Sixteen Substitutions at a Greasy and Basic Protein Surface

A binding site that is greasy in one place and positively charged in another sets a binder two problems at once. The greasy part rewards side chains that shed water and pack closely, while the charged part rewards polar or acidic partners and penalizes like charge. The target here, a two-component system response regulator from Spirochaetota, presents such a surface. Proteins of this family typically relay signals by accepting a phosphoryl group from a partner kinase. The binder is a nanobody, a single antibody domain whose three variable loops (CDRs) usually make most of the contacts. Its residues are numbered sequentially along the chain, not by an antibody scheme. All structures and binding outcomes described below were computed, and none has been measured.

Target sequence: MIRGLIVDDAAIMRLRLREILEPRYEIVAEAGDGNEAIEMYDRYKPDFITLDISMPNTNGMEALEILMQRTPPPRIIIVSAVGQQRLVIKALQGGAKDFVIKPFESPRVLKAVERVMSNGTNPG

Starting nanobody: QVQLQESGGGLVQPGGSLRLSCAASGTLVKDNANGWYRQAPGKERELVASISTGGITIYAESVEGRFTISRDNVKNTLYLQMNSLKPEDTAMYYCRDFYYDSWGQGTQVTVSS

Backbone model:
């Protein structure tokens, strides 16, 4: 079973993403900020992360940098608000694999996870 | 494996336009997240445009309003339309597939001043 971590400082957004993803994926943890995201990643070793970088003071970009140094690095999908293109560009340069813009629909989120998890080429 | 080949670069005067192409083989680009990077002499590569799996486009501030990323699923090709070119846009331009972490060889764009 593919295992995911949801990172968003808004509980309603974490609930929304869990509802979208849980029919197909195991959500092993949630995090409300970047420090908690690193802790949950190290504890549960999820296969993918949805990471909201649009909220100030969440240190999501710092968490991305740290997580991308793990071996193997997680596959990170960026979740962002409209108007945050600068942060999304930076996150993609930092190694994120895809992005979705709020408000999002279930098919877009599911498609992003499917593609990120199906396109890996490195044997485990 | 994905192989990427850029073309369409060249010399152009300020204010001019160019359209870059990135032909992909070994995969289909229709639903992948992709991007265009550039690298000027002595600088690091920077991402200037990206298209998500769902088709949403984003741009670096330096090119927003002037550059447009798109893809043609029939030709399996990623494009970058560059308008209102400035000398600062002079660079080697590369396409990248984020899922396979693949790069092309690059195409040179030179905007004469």
């Amino acid at each position: 079973m593919i295992r995911g971590l949801i990172v968003d400082d808004a509980a309603i957004m974490r609930l929304r993403l869990r509802e979208i993803l849980e029919p197909r994926y195991e959500i092993v943890a949630e995090a409300g900020d970047g420090n908690e995201a690193i802790e949950m990643y190290d504890r549960y070793k999820p296969d993918f992360i949805t990471l909201d970088i649009s909220m100030p003071n969440t240190n999501g970009m710092e968490a991305l940098e740290i997580l991308m140094q793990r071996t193997p690095p997680p596959r990170i999908i960026i979740v962002s608000a409209v108007g945050q293109q600068r942060l999304v560009i930076k996150a993609l340069q930092g190694g994120a694999k895809d992005f979705v813009i709020k408000p999002f629909e279930s098919p877009r989120v599911l498609k992003a996870v499917e593609r990120v998890m199906s396109n890996g080429t490195n044997p485990g | 494996q994905v192989q990427l080949q850029e073309s369409g670069g060249g010399l152009v005067q300020p204010g001019g336009s160019l359209r870059l192409s990135c032909a992909a083989s070994g995969t289909l680009v229709k639903d992948n997240a992709n991007g265009w990077y550039r690298q000027a002499p002595g600088k690091e590569r920077e991402l200037v445009a990206s298209i998500s799996t769902g088709g949403i486009t984003i741009y670096a501030e330096s090119v927003e309003g002037r550059f447009t990323i798109s893809r043609d699923n029939v030709k399996n090709t990623l494009y970058l339309q560059m308008n209102s070119l400035k000398p600062e846009d002079t660079a080697m331009y590369y396409c990248r597939d984020f899922y396979y972490d693949s790069w092309g060889q690059g195409t040179q764009v030179t905007v004469s001043s």

In the modeled starting complex, Ile58 of the binder's CDR2 lay in a hydrophobic patch formed by target Val88, Ile89 and Phe99, with Gln85 at its side. Phe98 of CDR3 packed on target Leu92. Toward the basic region, binder Asp31 formed a salt bridge with target Lys111, and binder Asn32 hydrogen-bonded to target Arg115. Each mutant below was compared with the incumbent, the best design up to that point, which at first was the starting nanobody.

The first mutant carried A33Y, in CDR1. Ala33 was a small residue packed against target Asp98. What was modeled in this case was a much larger, aromatic side chain, and it appeared to impair predicted binding severely. The incumbent stayed. Tyr33 had no reliably predicted placement, so its contacts cannot be read; a plausible reason is that the space beside Asp98 was too small for it.

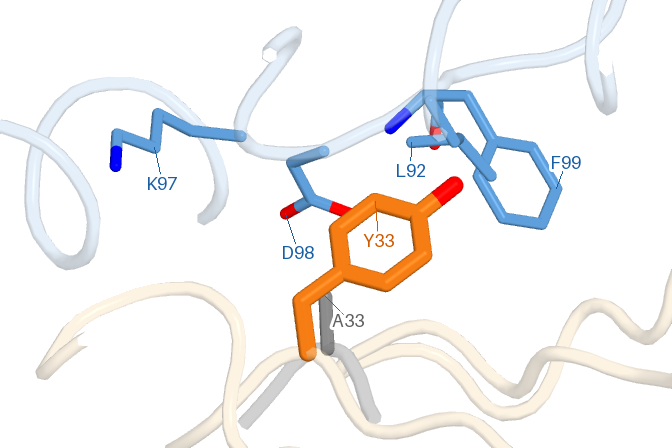
A33Y laid onto the earlier design's pose, with the old side chain in gray, the new one in orange and target residues Leu92, Lys97, Asp98 and Phe99 in blue. In every panel, a dashed line is a polar contact in that particular model; only those that persist from model to model count as bonds in the text.

The second mutant carried S50T, in CDR2. Ser50 came only marginally near target Leu92 and Phe99. Against the incumbent, S50T was predicted to tie on binding, and it was not carried forward. Thr50 did pack on both residues, as its extra methyl group would allow, but the hydrogen bond from binder Glu64 to target Gln85 disappeared. The gain and the loss may have offset each other.

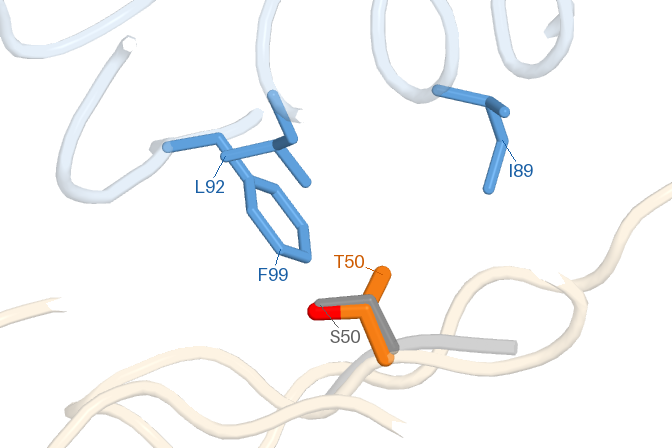
S50T beside target residues Ile89, Leu92 and Phe99.

The third mutant combined N32E in CDR1 with T53K in CDR2. Asn32 hydrogen-bonded to target Arg115. Thr53 hydrogen-bonded to target Asp98 through both its backbone and its side chain, and packed on target Lys111. Together the two substitutions seemed to diminish predicted affinity greatly, and the incumbent was kept. Neither new side chain was placed with confidence. The added lysine may have been repelled by Lys111, but this mutant alone cannot divide the blame.

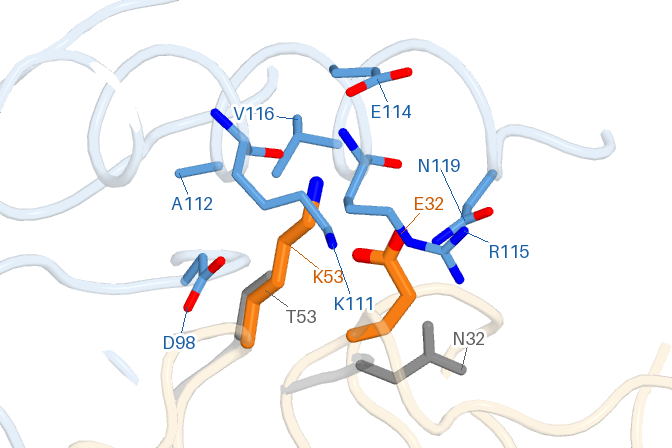
N32E and T53K laid onto the earlier design's pose, near target residues Asp98, Lys111 and Arg115.

The fourth mutant carried Y99W, in CDR3. Tyr99 packed on target Lys97, Arg115, Val116 and Asn119. What was modeled here was an exchange of one large aromatic ring for another, and it appeared to leave predicted binding about unchanged. The incumbent remained. Trp99 kept Lys97 and Asn119, gave up Arg115 and Val116, and reached target Arg75 instead, so one set of packing contacts may simply have replaced another.

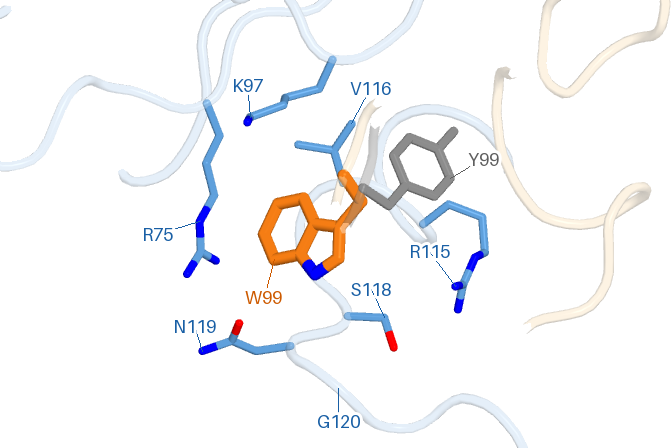
Y99W with target residues Arg75, Lys97, Arg115, Val116 and Asn119.

The fifth mutant combined D31W with T53Y. Asp31 formed the salt bridge with target Lys111 and packed on it; Thr53 made the hydrogen bonds to target Asp98 and also packed on Lys111. Against the incumbent, the pair was predicted to lose on binding, and it was set aside. Trp31 only skimmed target Arg115, while Tyr53 packed on Lys111 and Arg115. The loss of a negative charge facing a lysine, together with the lost hydrogen bonds to Asp98, may explain the result, though the two substitutions were not separated.

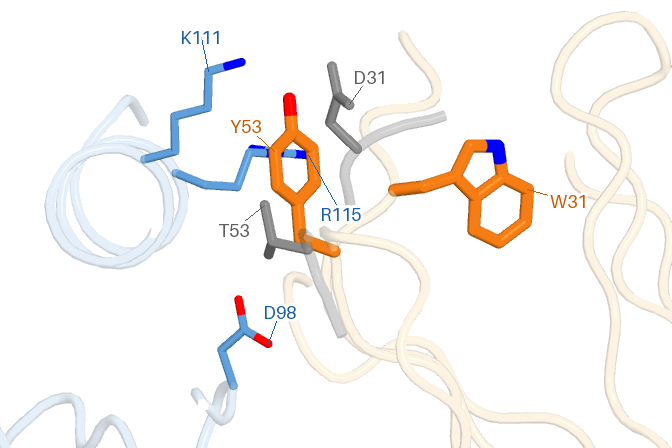
D31W and T53Y with target residues Asp98, Lys111 and Arg115.

The sixth mutant carried F98W, in CDR3. Phe98 packed on target Leu92, and its backbone hydrogen-bonded to target Lys97. F98W seemed to diminish predicted affinity greatly, so the incumbent stood. Trp98 kept the backbone hydrogen bond and packed on Lys97, but lost Leu92. Elsewhere, binder Asp31 gained a salt bridge with target Arg115 and Tyr99 packed on target Ser118, while Asn32 lost its hydrogen bond to Arg115. The larger ring system probably did not fit where phenylalanine had.

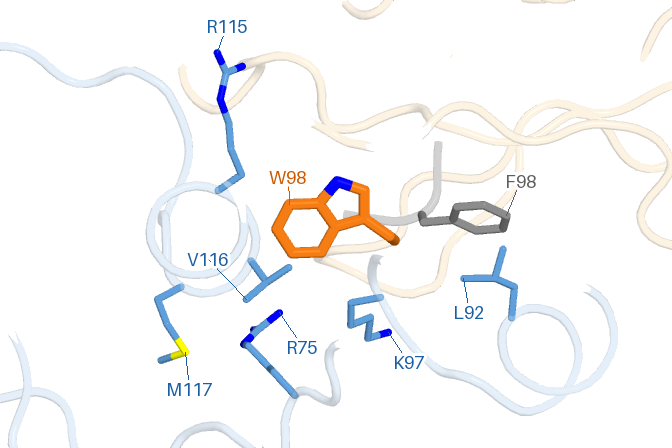
F98W with target residues Leu92, Lys97 and Arg115.

The seventh mutant also changed this position, with F98D. The incumbent's Phe98 still made the contacts with Leu92 and Lys97 just described. What was modeled was a small, charged side chain in place of a greasy ring, and it appeared to impair predicted binding severely. The incumbent was retained. Asp98 of the binder had no dependable placement. Its charge might have suited nearby Lys97, but it could not replace the hydrophobic packing on Leu92, which is the likelier reason.

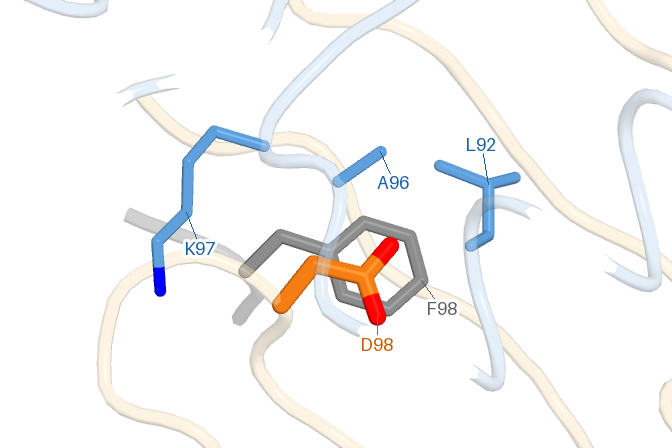
F98D with target residues Leu92, Ala96 and Lys97.

The eighth mutant carried T53K by itself. Thr53 had its hydrogen bonds to target Asp98 and its packing on target Lys111. Against the incumbent, T53K was predicted to lose on binding by a wide margin, and it was dropped. The new lysine could not be placed confidently. This isolates T53K as sufficient for a large predicted loss, plausibly because it put a positive charge near Lys111; the effect of N32E remains unknown.

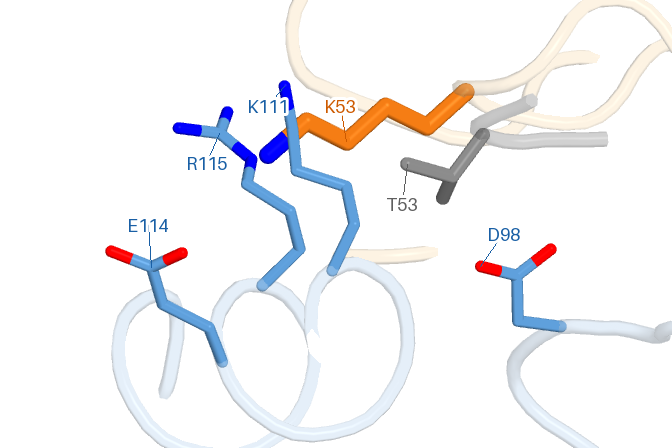
T53K laid onto the earlier design's pose, near target residues Asp98, Lys111 and Arg115.

The ninth mutant combined T53N with I58D, both in CDR2. Thr53 made the contacts already given, and Ile58 packed on target Gln85, Val88, Ile89 and Phe99. The pair seemed to diminish predicted affinity greatly, leaving the incumbent in place. Neither new residue had a trustworthy position. A charged aspartate among hydrophobic side chains is a likely cause, but the share due to T53N cannot be told.

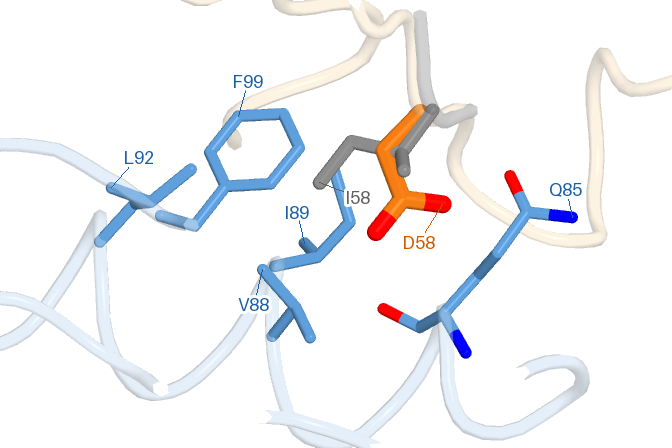
I58D laid onto the earlier design's pose, with target residues Gln85, Val88, Ile89, Leu92 and Phe99.

The tenth mutant carried I58N alone, replacing the same isoleucine and its four packing contacts. What was modeled was a polar but uncharged side chain in the greasy patch, and it appeared to impair predicted binding severely. The incumbent was unchanged. Asn58 was not placed with confidence. Polarity, even without charge, seems to have been a poor match for Val88, Ile89 and Phe99.

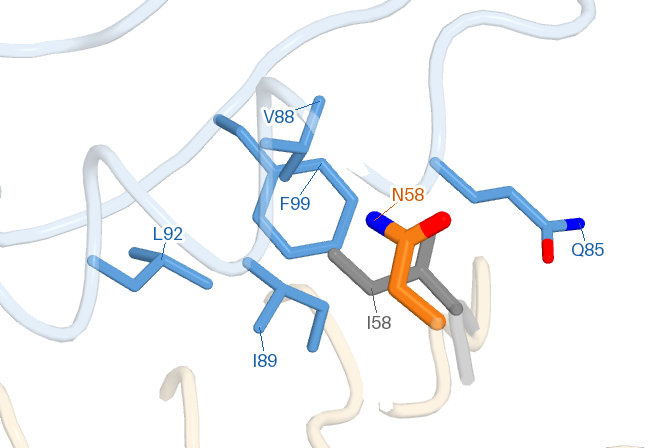
I58N with target residues Gln85, Val88, Ile89, Leu92 and Phe99.

The eleventh mutant combined D31E with Y99L. Asp31 held its salt bridge with target Lys111, and Tyr99 packed on target Lys97, Arg115, Val116 and Asn119. Against the incumbent, the pair was predicted to win on binding, and it became the new incumbent. Glu31 formed salt bridges with both Lys111 and Arg115, and its backbone hydrogen-bonded to Arg115. Leu99 packed on Val116, Asn119 and Gly120. The longer acidic side chain may have helped by engaging two basic residues, but the credit cannot be assigned to either substitution.

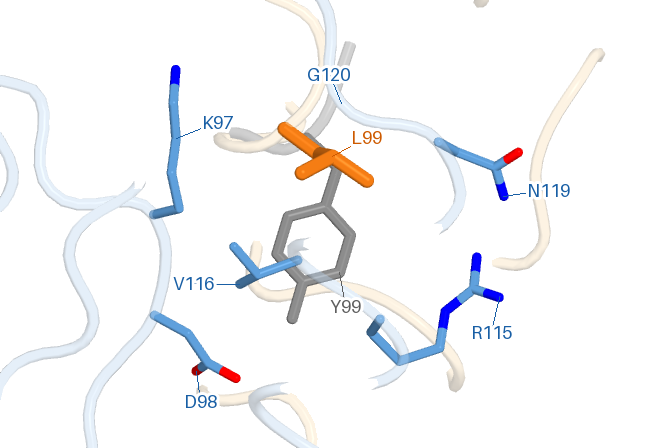
Y99L, from the mutant that also carried D31E, with target residues Lys97, Arg115, Val116, Asn119 and Gly120.

The twelfth mutant carried I58L, at the residue packed on target Gln85, Val88, Ile89 and Phe99. I58L seemed to leave predicted affinity about intact, and it was not adopted. Leu58 packed on the same four residues, as expected of a hydrophobic side chain of equal size. Elsewhere, the backbone of binder Arg45 gained a hydrogen bond to target Gln93, and binder Tyr100 lost its packing on target Asn119.

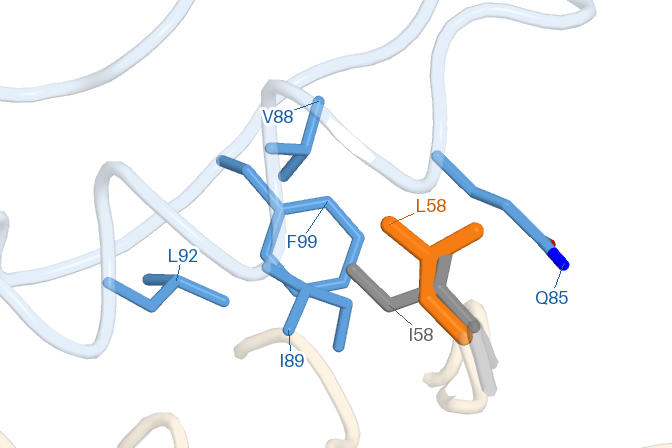
I58L with target residues Gln85, Val88, Ile89, Leu92 and Phe99.

The thirteenth mutant carried L99N. Leu99 packed on target Val116, Asn119 and Gly120. What was modeled was a polar side chain in place of a greasy one, and it appeared to enhance predicted binding. This mutant became the incumbent. The Asn99 side chain hydrogen-bonded to the backbone of Arg115 and still packed on Asn119, although the backbone hydrogen bond from Glu31 to Arg115 was lost. The new hydrogen bond, which leucine's side chain could not make, is the likely reason.

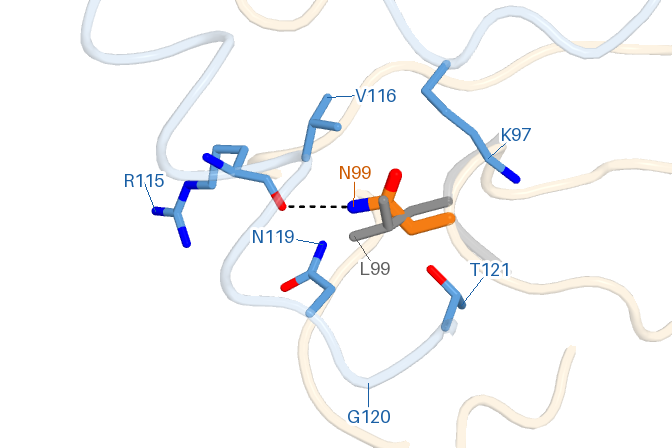
L99N with target residues Arg115, Val116, Asn119 and Gly120.

The fourteenth mutant combined I56R, in CDR2, with N99S. Ile56 packed on target Phe99; Asn99 held its hydrogen bond to the Arg115 backbone and packed on Asn119. Against the incumbent, the pair was predicted to lose on binding, and it was rejected. Arg56 packed on Phe99 and Ile101, while Ser99 hydrogen-bonded to Asn119 and packed on it. A salt bridge between binder Glu61 and target Arg86 also vanished. Adding positive charge near a basic surface may have hurt, but the two substitutions were not tested apart.

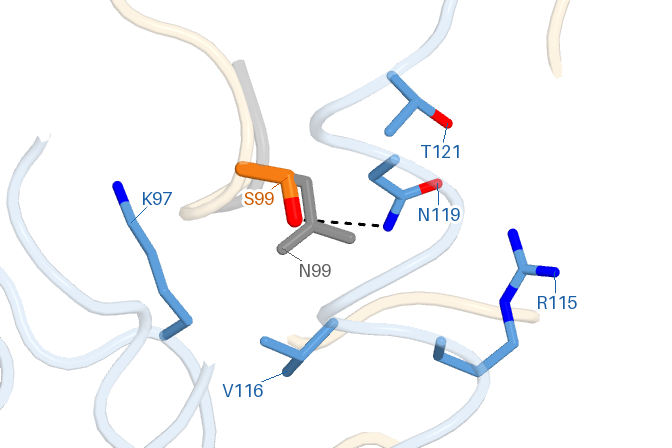
N99S, from the mutant that also carried I56R, with target residues Arg115, Val116 and Asn119.

The fifteenth mutant carried I56D, at the isoleucine packed on target Phe99. I56D seemed to enhance predicted affinity, and it was carried forward as the incumbent. Asp56 packed on Ile101 instead of Phe99, and binder Thr53 gained a hydrogen bond to target Arg108. A negative charge may suit this basic neighborhood, although no direct contact between Asp56 and Arg108 was predicted.

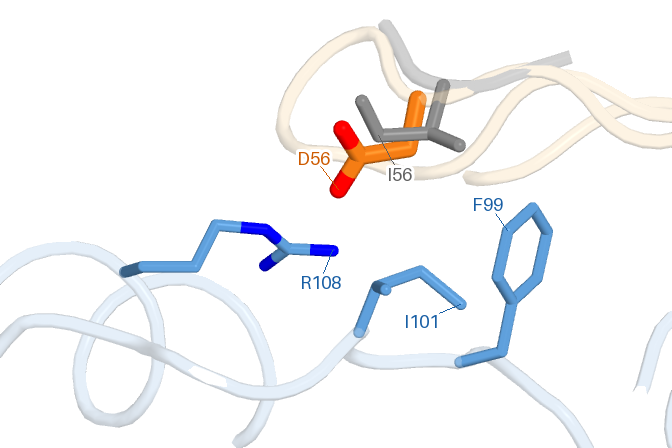
I56D with target residues Phe99, Ile101 and Arg108.

The sixteenth mutant carried I58V, again at the residue packed on target Gln85, Val88, Ile89 and Phe99. What was modeled was a slightly smaller hydrophobic side chain, and it appeared to leave predicted binding about unaffected. The incumbent was kept. Val58 touched the same four residues. The backbone of Arg45 gained a hydrogen bond to Gln93 and Asp56 packed on Phe99, while binder Leu47 lost its packing on Gln93.

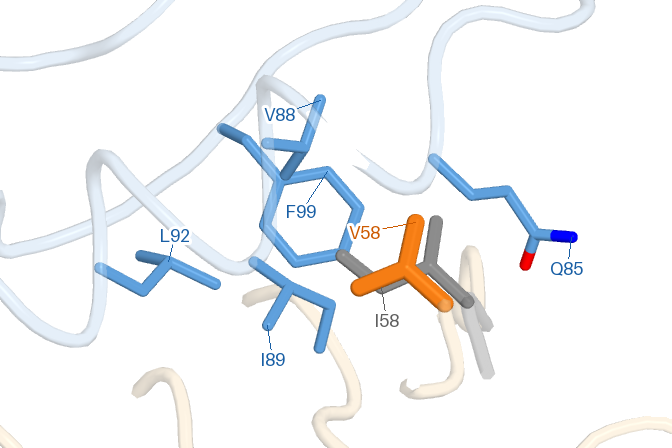
I58V with target residues Gln85, Val88, Ile89, Leu92 and Phe99.

The best design overall was therefore the fifteenth mutant, which differed from the starting nanobody by D31E, I56D and Y99N. It was predicted to bind far better than the start, with a confidently modeled interface.

Final nanobody: QVQLQESGGGLVQPGGSLRLSCAASGTLVKENANGWYRQAPGKERELVASISTGGDTIYAESVEGRFTISRDNVKNTLYLQMNSLKPEDTAMYYCRDFNYDSWGQGTQVTVSS

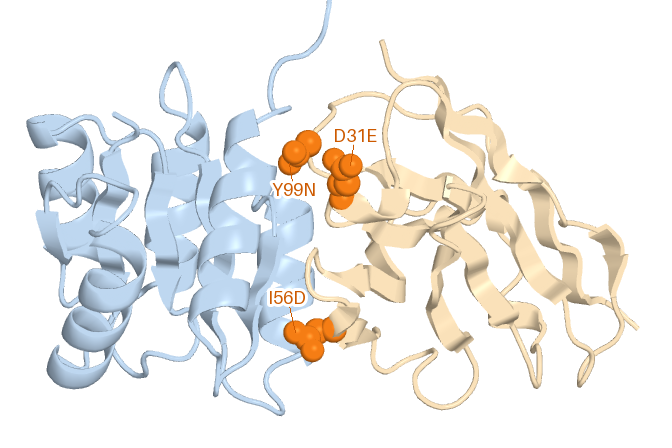
The whole final complex, with the target in pale blue, the binder in pale orange and the side chains that differ from the start as orange spheres.

What this target wants from a binder, as far as the predictions show, is a hydrophobic anchor surrounded by well-placed polar and acidic groups. Position 58 carries the anchor. Isoleucine, leucine and valine were nearly interchangeable there, whereas asparagine was strongly disfavored, as was aspartate when paired with T53N. Position 98 favors phenylalanine, which packs on target Leu92; both a larger ring and a charged side chain were predicted to cost a great deal.

Position 53 favors threonine, which in the final model hydrogen-bonds to target Asp98 and Arg108. Lysine should be avoided there, while asparagine and tyrosine were tried only alongside other changes. Position 33 favors a small residue, since tyrosine fared very badly. Position 50 tolerated threonine in place of serine.

Near the basic residues, the predictions favor aspartate over isoleucine at position 56; arginine there was part of a losing pair. At position 99, asparagine was favored over leucine, and tryptophan merely matched tyrosine. Glutamate at position 31 belonged to a winning pair, but its own share is unproven, and the final model shows no notable contact for it. The broad lesson is to keep the patch around Val88, Ile89 and Phe99 covered with greasy side chains, and to be wary of adding positive charge near Arg108, Lys111 and Arg115.